Q: What is the target?

A: It is a Nif11 domain-containing protein from Spirochaetota, possibly just one domain of it.

Q: Here are the sequences, numbered sequentially rather than by an antibody scheme.

Target: MNNAKDFITKIQTDSSFRISLYEYDKKNDLFDFLKESGYSFTEIELENTLNQMLTRCQYQEIGEQLETIKIWWNMLLM

Starting nanobody: QVQLVESGGGLVQAGGSLRLSCAASGSDISKAITGWYRQAPGKQRELVAAIFPAGRTYYADSVKGRFTLSRDNAKNTVYLQMNSLKPEDTAVYYCNVNYEGFYWGQGTQVTVSS

The two are predicted to dock like this:
């Protein structure tokens, strides 16, 4: 089972995967896709993981990308 | 190759308006997260506004109600309408496109005099 960090890392390293996520408008639809794709994590786990990665980040552009993922997630509908 | 050409910056009095444009080539902005960052001297670059492929927009709290981000997919261009400008809005404004890569314009200076 892939956790929240595996999900964020996949977004960072696989542009096709990342682009496919931009088509989602609702968190429930996205979570259904992620479960079918082998991911298992809660919204709280995702938020905590993003915050930990942002705190440890050494590079400005990587931190900006992580902030964009966080904003994108928070803009999705339920 | 992705190119971003920013325009519309300049000097304006407080309370005035400016419209920034970012014309993209080599990337379809309708499928990307597109927006504007700004960086004032001595400060970290901050996200000002972004539009997502689904059409939702994000605004930083400091600009909500004053700035409007829009996208013209036919021209592959994003706009930032900046109204009720304050001296605190003075910064270099950077267009950003987030898609298969992360692309930046060269920046356009906005200066708001009191």
């Amino acid at each position: 089972m892939n956790n929240a960090k595996d999900f964020i890392t996949k977004i960072q390293t696989d542009s096709s995967f990342r682009i496919s996520l931009y088509e989602y408008d609702k968190k429930n639809d996205l979570f259904d896709f992620l479960k079918e794709s082998g991911y298992s994590f809660t919204e709280i786990e995702l938020e905590n993981t993003l915050n930990q990665m942002l705190t440890r980040c050494q590079y400005q552009e990587i931190g900006e990308q992580l902030e964009t993922i966080k904003i994108w997630w928070n803009m999705l509908l339920m | 190759q992705v190119q971003l050409v920013e325009s519309g910056g300049g000097l304006v009095q407080a309370g005035g308006s400016l419209r920034l444009s970012c014309a993209a080539s080599g990337s379809d902005i309708s499928k990307a997260i597109t927006g504007w960052y700004r960086q004032a001297p001595g400060k970290q670059r901050e996200l000002v506004a972004a539009i997502f492929p689904a059409g939702r927009t994000y605004y930083a709290d400091s600009v909500k109600g004053r700035f409007t981000l829009s996208r013209d997919n036919a021209k592959n261009t994003v706009y930032l309408q900046m109204n009720s400008l304050k001296p605190e809005d003075t910064a270099v404004y950077y267009c950003n496109v987030n898609y298969e890569g992360f692309y930046w314009g060269q920046g356009t200076q906005v200066t708001v005099s009191s």

Where do they meet?

A: At a mostly helical site, formed by target residues from Ile11 to Asp25 and from Glu64 to Leu77. All structures, gains, losses and neutral effects here are computed estimates, not measurements.

Q: What would you expect from changing the binder's threonine 57 to tryptophan and tyrosine 99 to isoleucine?

A: Expect much weaker binding, so the starting design remains the parent. Position 57 still only grazes target Met75, while 99 keeps its backbone hydrogen bond to target Arg18 and its contact with Ile19. These contacts don't explain the drop.

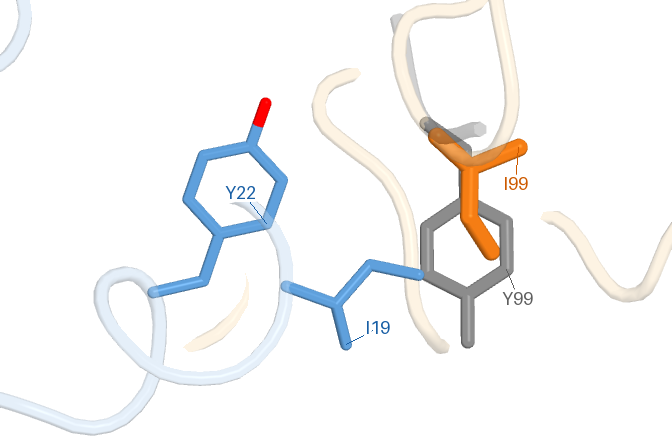
Tyrosine 99 to isoleucine, with the old side chain gray, the new one orange, and target Ile19 and Tyr22 blue. Each close-up shows one of several predicted models, with close polar atoms joined by dashes; the description keeps to bonds found in a majority of the models.

Q: Is lysine 31 to arginine, with phenylalanine 52 to methionine, good or bad news?

A: Good news: predicted binding improves, and this becomes the parent. In CDR1, Lys31 only brushes target Tyr22, whereas Arg31 forms a salt bridge with target Glu23. In CDR2, Met52 keeps phenylalanine's contacts with target Trp72 and Met75 but loses Ile71. Either change could be responsible.

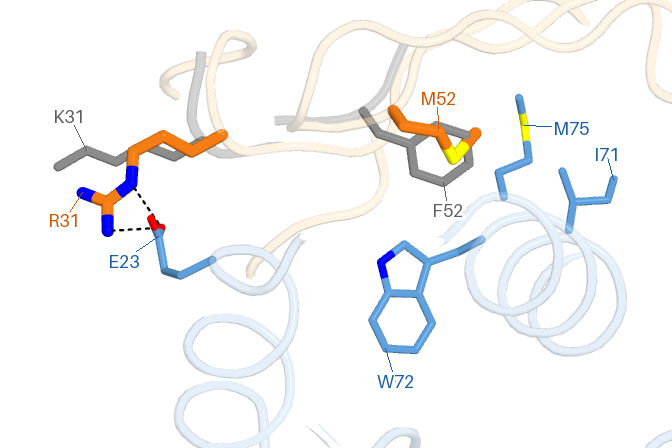
Lysine 31 to arginine and phenylalanine 52 to methionine, with target Glu23, Ile71, Trp72 and Met75.

Q: Does returning arginine 31 to lysine, with tyrosine 99 to isoleucine, leave affinity intact?

A: No, predicted affinity drops sharply. The bridge to target Glu23 disappears, and Ile99 lacks the tyrosine's contact with target Tyr22. Both Ile99 variants fare badly, which casts suspicion on it, though neither isolates it.

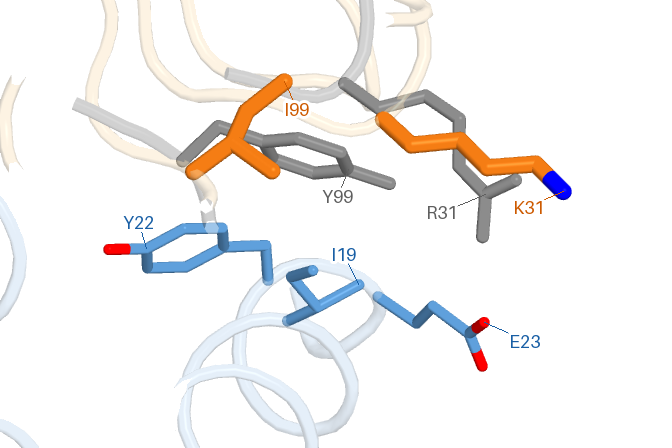
Arginine 31 to lysine and tyrosine 99 to isoleucine, with target Ile19, Tyr22 and Glu23.

Q: What should I expect from methionine 52 to valine and asparagine 98 to glutamine?

A: Weaker predicted binding. The shorter Val52 holds target Met75 but loses Trp72. In CDR3, position 98 switches its hydrogen bond from target Tyr22 to Thr68. Lost reach at 52 is one plausible cause.

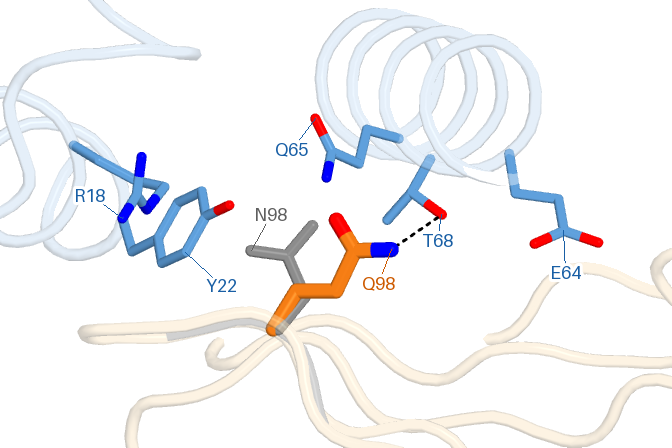
Asparagine 98 to glutamine, with target Arg18, Tyr22 and Thr68.

Q: What is the news for isoleucine 33 to phenylalanine with tyrosine 99 to glycine?

A: Good: modelled binding strengthens, and both changes carry forward. In CDR1, Phe33 keeps target Tyr22 and Trp72, and trades Thr68 for Ile71 and Met75. A ring plausibly suits this hydrophobic patch. Gly99 gives up packing against target Ile19 and Tyr22 but keeps the backbone bond to Arg18. The credit can't be divided.

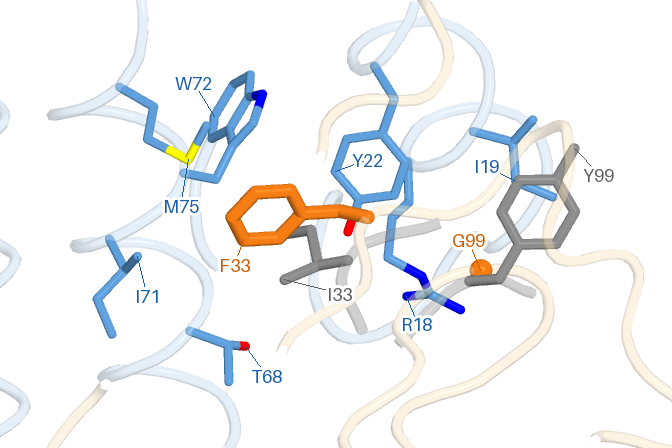
Isoleucine 33 to phenylalanine and tyrosine 99 to glycine, with target Arg18, Tyr22, Ile71, Trp72 and Met75.

Q: Does phenylalanine 102 to asparagine leave affinity as it is?

A: No, computed affinity falls steeply. Phe102, in CDR3, nestles against target Gln12, Arg18, Gln65 and Ile69, while Asn102 scarcely reaches Gln65. A small polar group probably leaves that space unfilled.

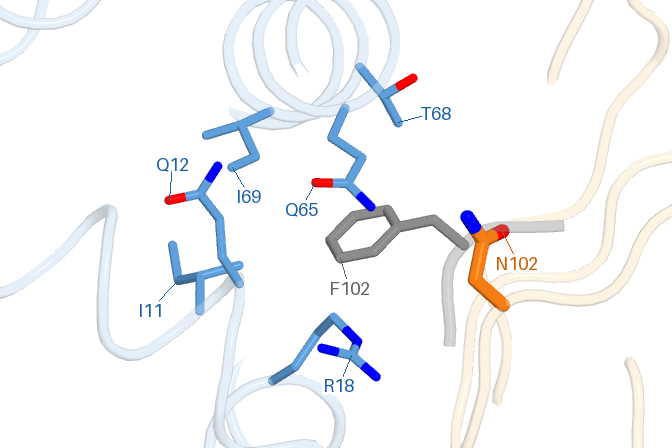
Phenylalanine 102 to asparagine, with target Gln12, Arg18, Gln65 and Ile69.

Q: What would asparagine 98 to aspartate do?

A: Expect far weaker binding. In this parent Asn98 rests against target Thr68; Asp98 instead makes a salt bridge with target Arg18 and a hydrogen bond with Tyr22. Those attractive contacts don't explain the result, although burying a charge may cost more than they repay.

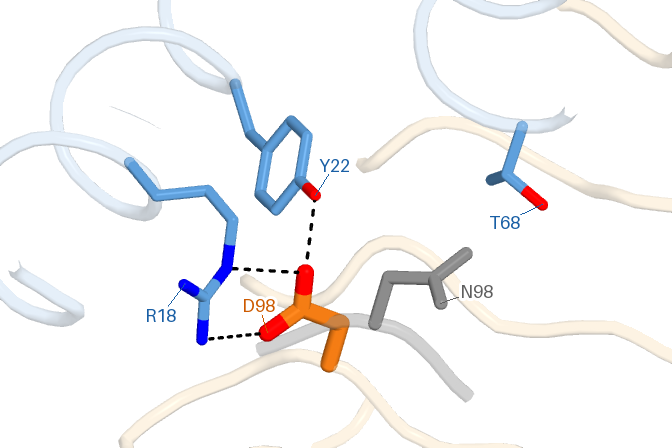
Asparagine 98 to aspartate, with target Arg18, Tyr22 and Thr68.

Q: Is asparagine 96 to tyrosine, with phenylalanine 102 to serine, good or bad news?

A: Very bad news for predicted binding. Either residue at CDR3 position 96 only skims target Thr68. Ser102 loses the ring's packing and just grazes target Gln65, echoing Asn102, so it is the likelier cause.

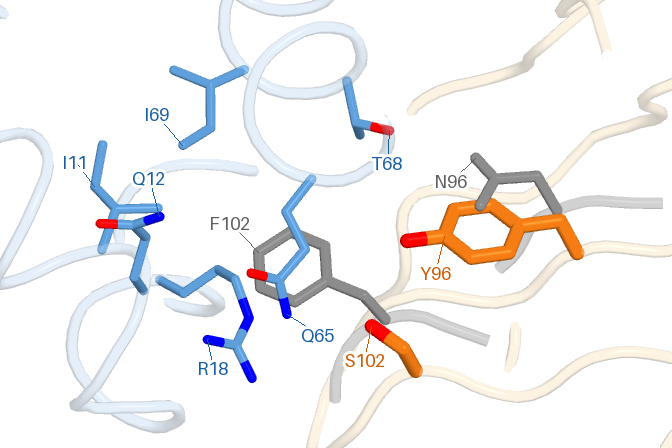
Asparagine 96 to tyrosine and phenylalanine 102 to serine, with target Arg18, Gln65, Thr68 and Ile69.

Q: Is affinity unchanged by phenylalanine 33 to tryptophan and arginine 56 to glycine?

A: No, it is predicted to fall a long way. Trp33 swaps target Ile71 for Thr68. In CDR2, Gly56 forfeits arginine's salt bridge to target Asp25, hydrogen bond to the Met75 backbone and packing against Leu77. That looks the greater loss, but the changes aren't separated.

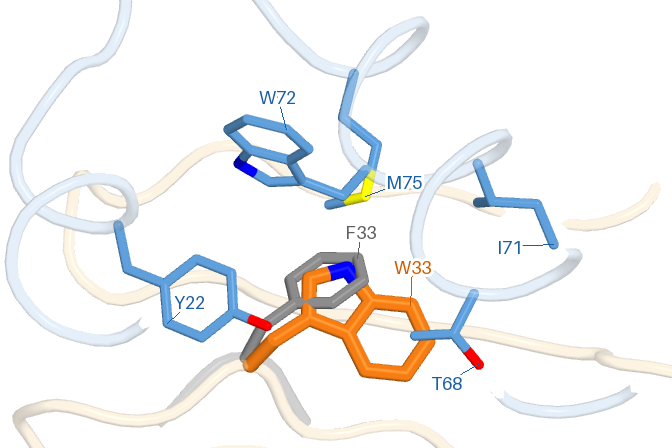
Phenylalanine 33 to tryptophan, with target Tyr22, Thr68, Ile71, Trp72 and Met75.

Q: What do you expect from proline 53 to lysine?

A: Stronger predicted binding, making this the new parent. Like proline, Lys53 in CDR2 lies against target Tyr22, but it also reaches Glu23 and forms a salt bridge. Its carbon chain seems to preserve the packing while its positive tip meets the acid.

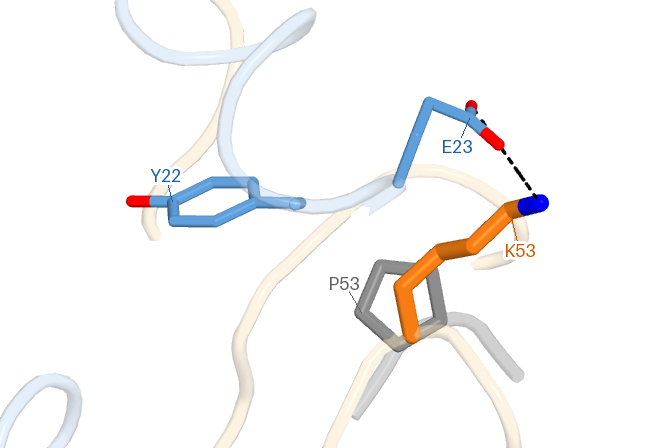
Proline 53 to lysine, with target Tyr22 and Glu23.

Q: What news does glycine 99 to methionine bring?

A: Bad news: modelled binding is much weaker. Met99 presses against target Arg18, Tyr22, Thr68 and Ile69, but glycine's backbone bond to Arg18 is gone and the binder shifts. Tyrosine keeps that bond in earlier parents, so size alone may not be the problem.

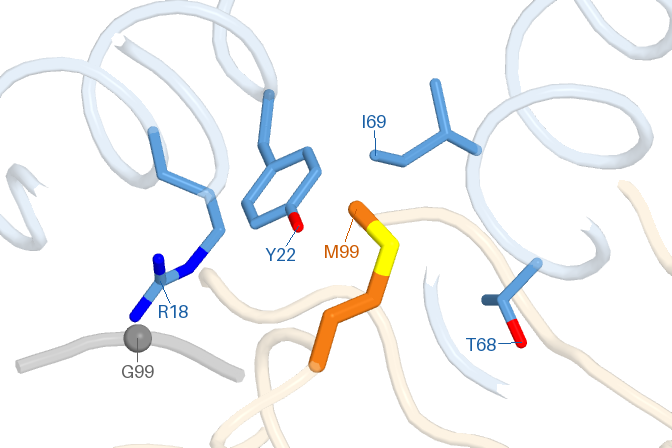
Glycine 99 to methionine, with the old binder overlaid on the new pose beside target Arg18, Tyr22, Thr68 and Ile69.

Q: Do glutamate 100 to histidine and phenylalanine 102 to methionine leave affinity intact?

A: No, predicted affinity drops greatly. Position 100, in CDR3, keeps its backbone bond to target Arg18. Met102 retains target Arg18 and Gln65 and adds Thr68, but loses Ile11, Gln12 and Ile69, suggesting that a flexible chain replaces the ring poorly.

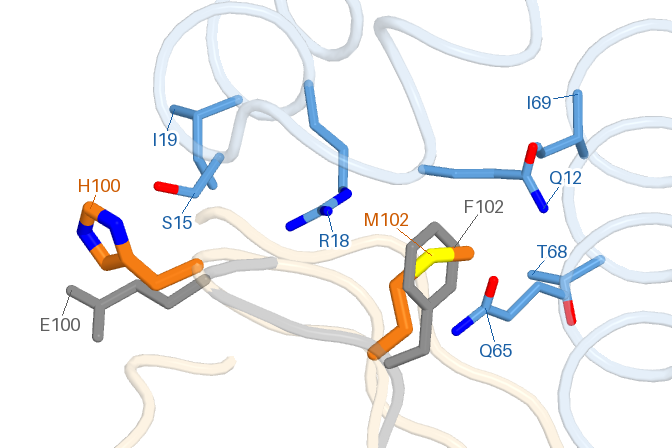
Glutamate 100 to histidine and phenylalanine 102 to methionine, with target Gln12, Arg18, Gln65 and Ile69.

Q: What would follow from arginine 56 to asparagine and glutamate 100 to proline?

A: Expect much weaker binding. Asn56 still bonds to the backbone of target Met75 but loses Asp25 and Leu77. Pro100 touches target Gln65 and Thr68 and no longer makes the backbone bond to Arg18. Either loss could matter.

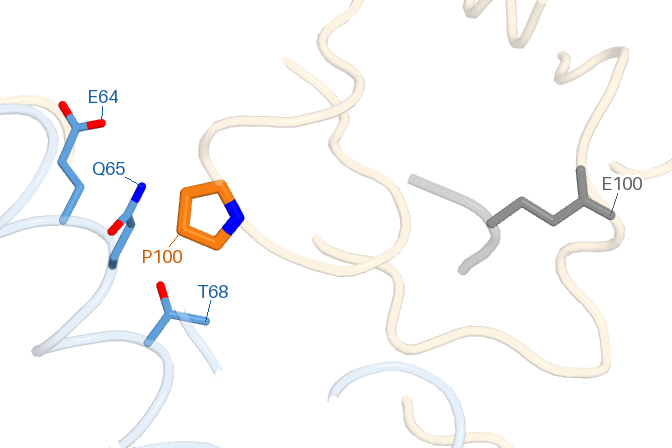
Glutamate 100 to proline, with the old binder overlaid on the new pose beside target Glu64, Gln65 and Thr68.

Q: Is threonine 57 to serine, with phenylalanine 102 to leucine, good or bad news?

A: Bad news for predicted binding, though milder than the other variants at 102. Position 57 remains at the fringe of target Met75. Leu102 holds target Arg18 and Gln65 but not Ile11, Gln12 or Ile69, so it probably fills only part of the ring's space.

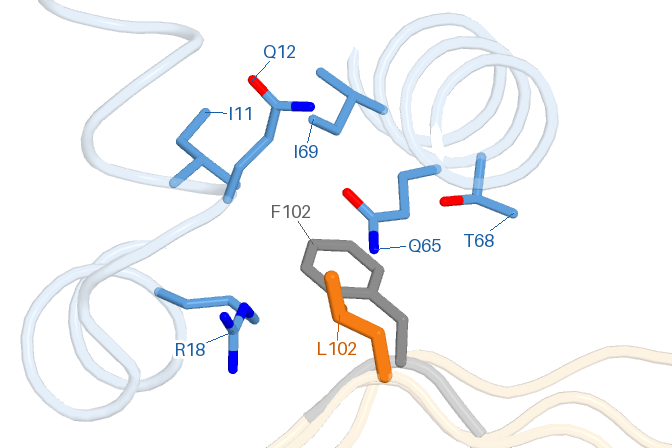
Phenylalanine 102 to leucine, with target Ile11, Gln12, Arg18, Gln65 and Ile69.

Q: Does affinity stay level with phenylalanine 33 to isoleucine and methionine 52 to tyrosine?

A: No, computed affinity is far lower. Ile33 exchanges target Ile71 and Met75 for Thr68. Tyr52 trades target Leu76 for Ile71 and bonds to the Trp72 backbone, while binder Arg56 loses its bridge to target Asp25. A ring at 52 apparently doesn't substitute for one at 33.

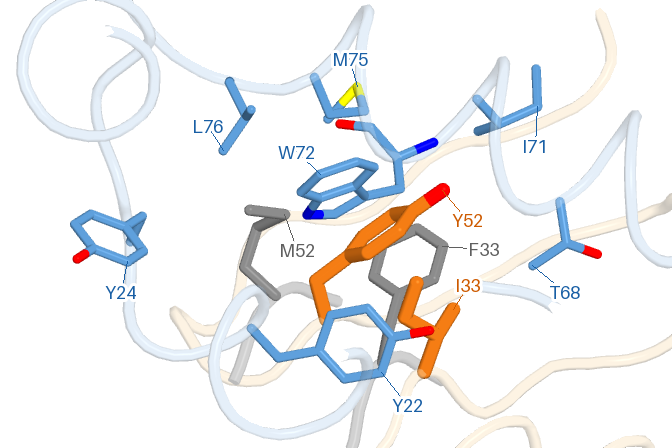
Phenylalanine 33 to isoleucine and methionine 52 to tyrosine, with target Tyr22, Ile71, Trp72, Met75 and Leu76.

Q: What would you expect from tyrosine 58 to glutamate?

A: Expect roughly unchanged binding, and the parent stays. Both side chains lean on target Met75 from CDR2, so the ring seems dispensable there.

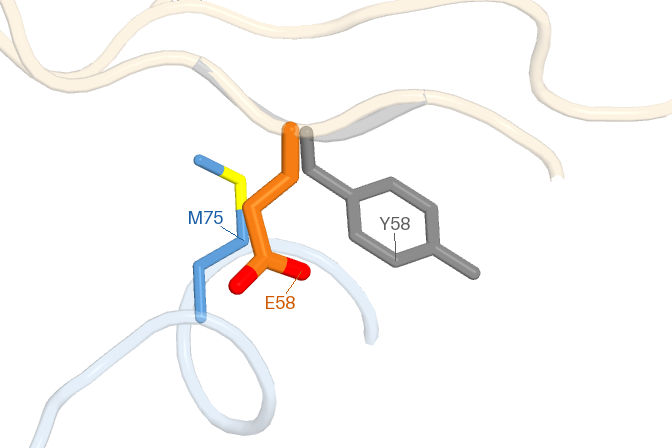
Tyrosine 58 to glutamate, with target Met75.

Q: Which design is best overall?

A: The one carrying Arg31, Phe33, Met52, Lys53 and Gly99. It is predicted to bind far better than the start, with a confidently modelled interface.

Its sequence: QVQLVESGGGLVQAGGSLRLSCAASGSDISRAFTGWYRQAPGKQRELVAAIMKAGRTYYADSVKGRFTLSRDNAKNTVYLQMNSLKPEDTAVYYCNVNGEGFYWGQGTQVTVSS

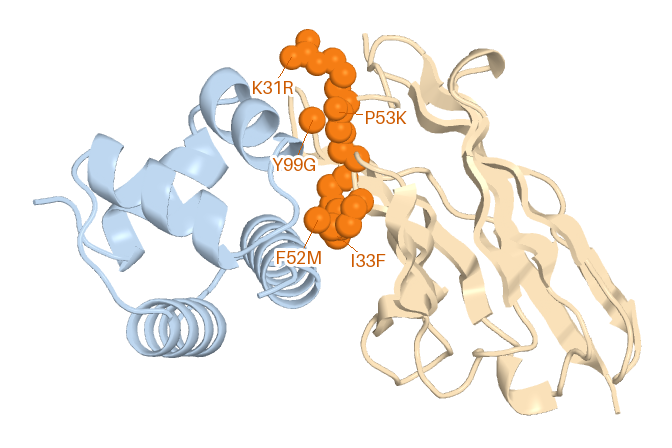
The final complex, with the target pale blue, the binder pale orange and side chains that differ from the start as orange spheres.

Q: What does this target want from a binder?

A: The predictions favor phenylalanine at binder position 102, against target Ile11, Gln12, Arg18, Gln65 and Ile69. They also favor binder Phe33 and Met52 on the hydrophobic patch around target Trp72 and Met75, though that evidence comes from paired changes.

Long, positive side chains suit binder positions 53 and 56, facing target Glu23 and Asp25; binder Arg31 ends up against target Ile19. The binder backbone at 99 and 100 bonds to target Arg18, with glycine sufficient at 99.

The predictions argue against smaller residues at 102, aspartate at 98 and methionine at 99, and less certainly against isoleucine at 99, proline at 100 or replacing Arg56. Extra contacts, even a salt bridge, do not guarantee a predicted gain.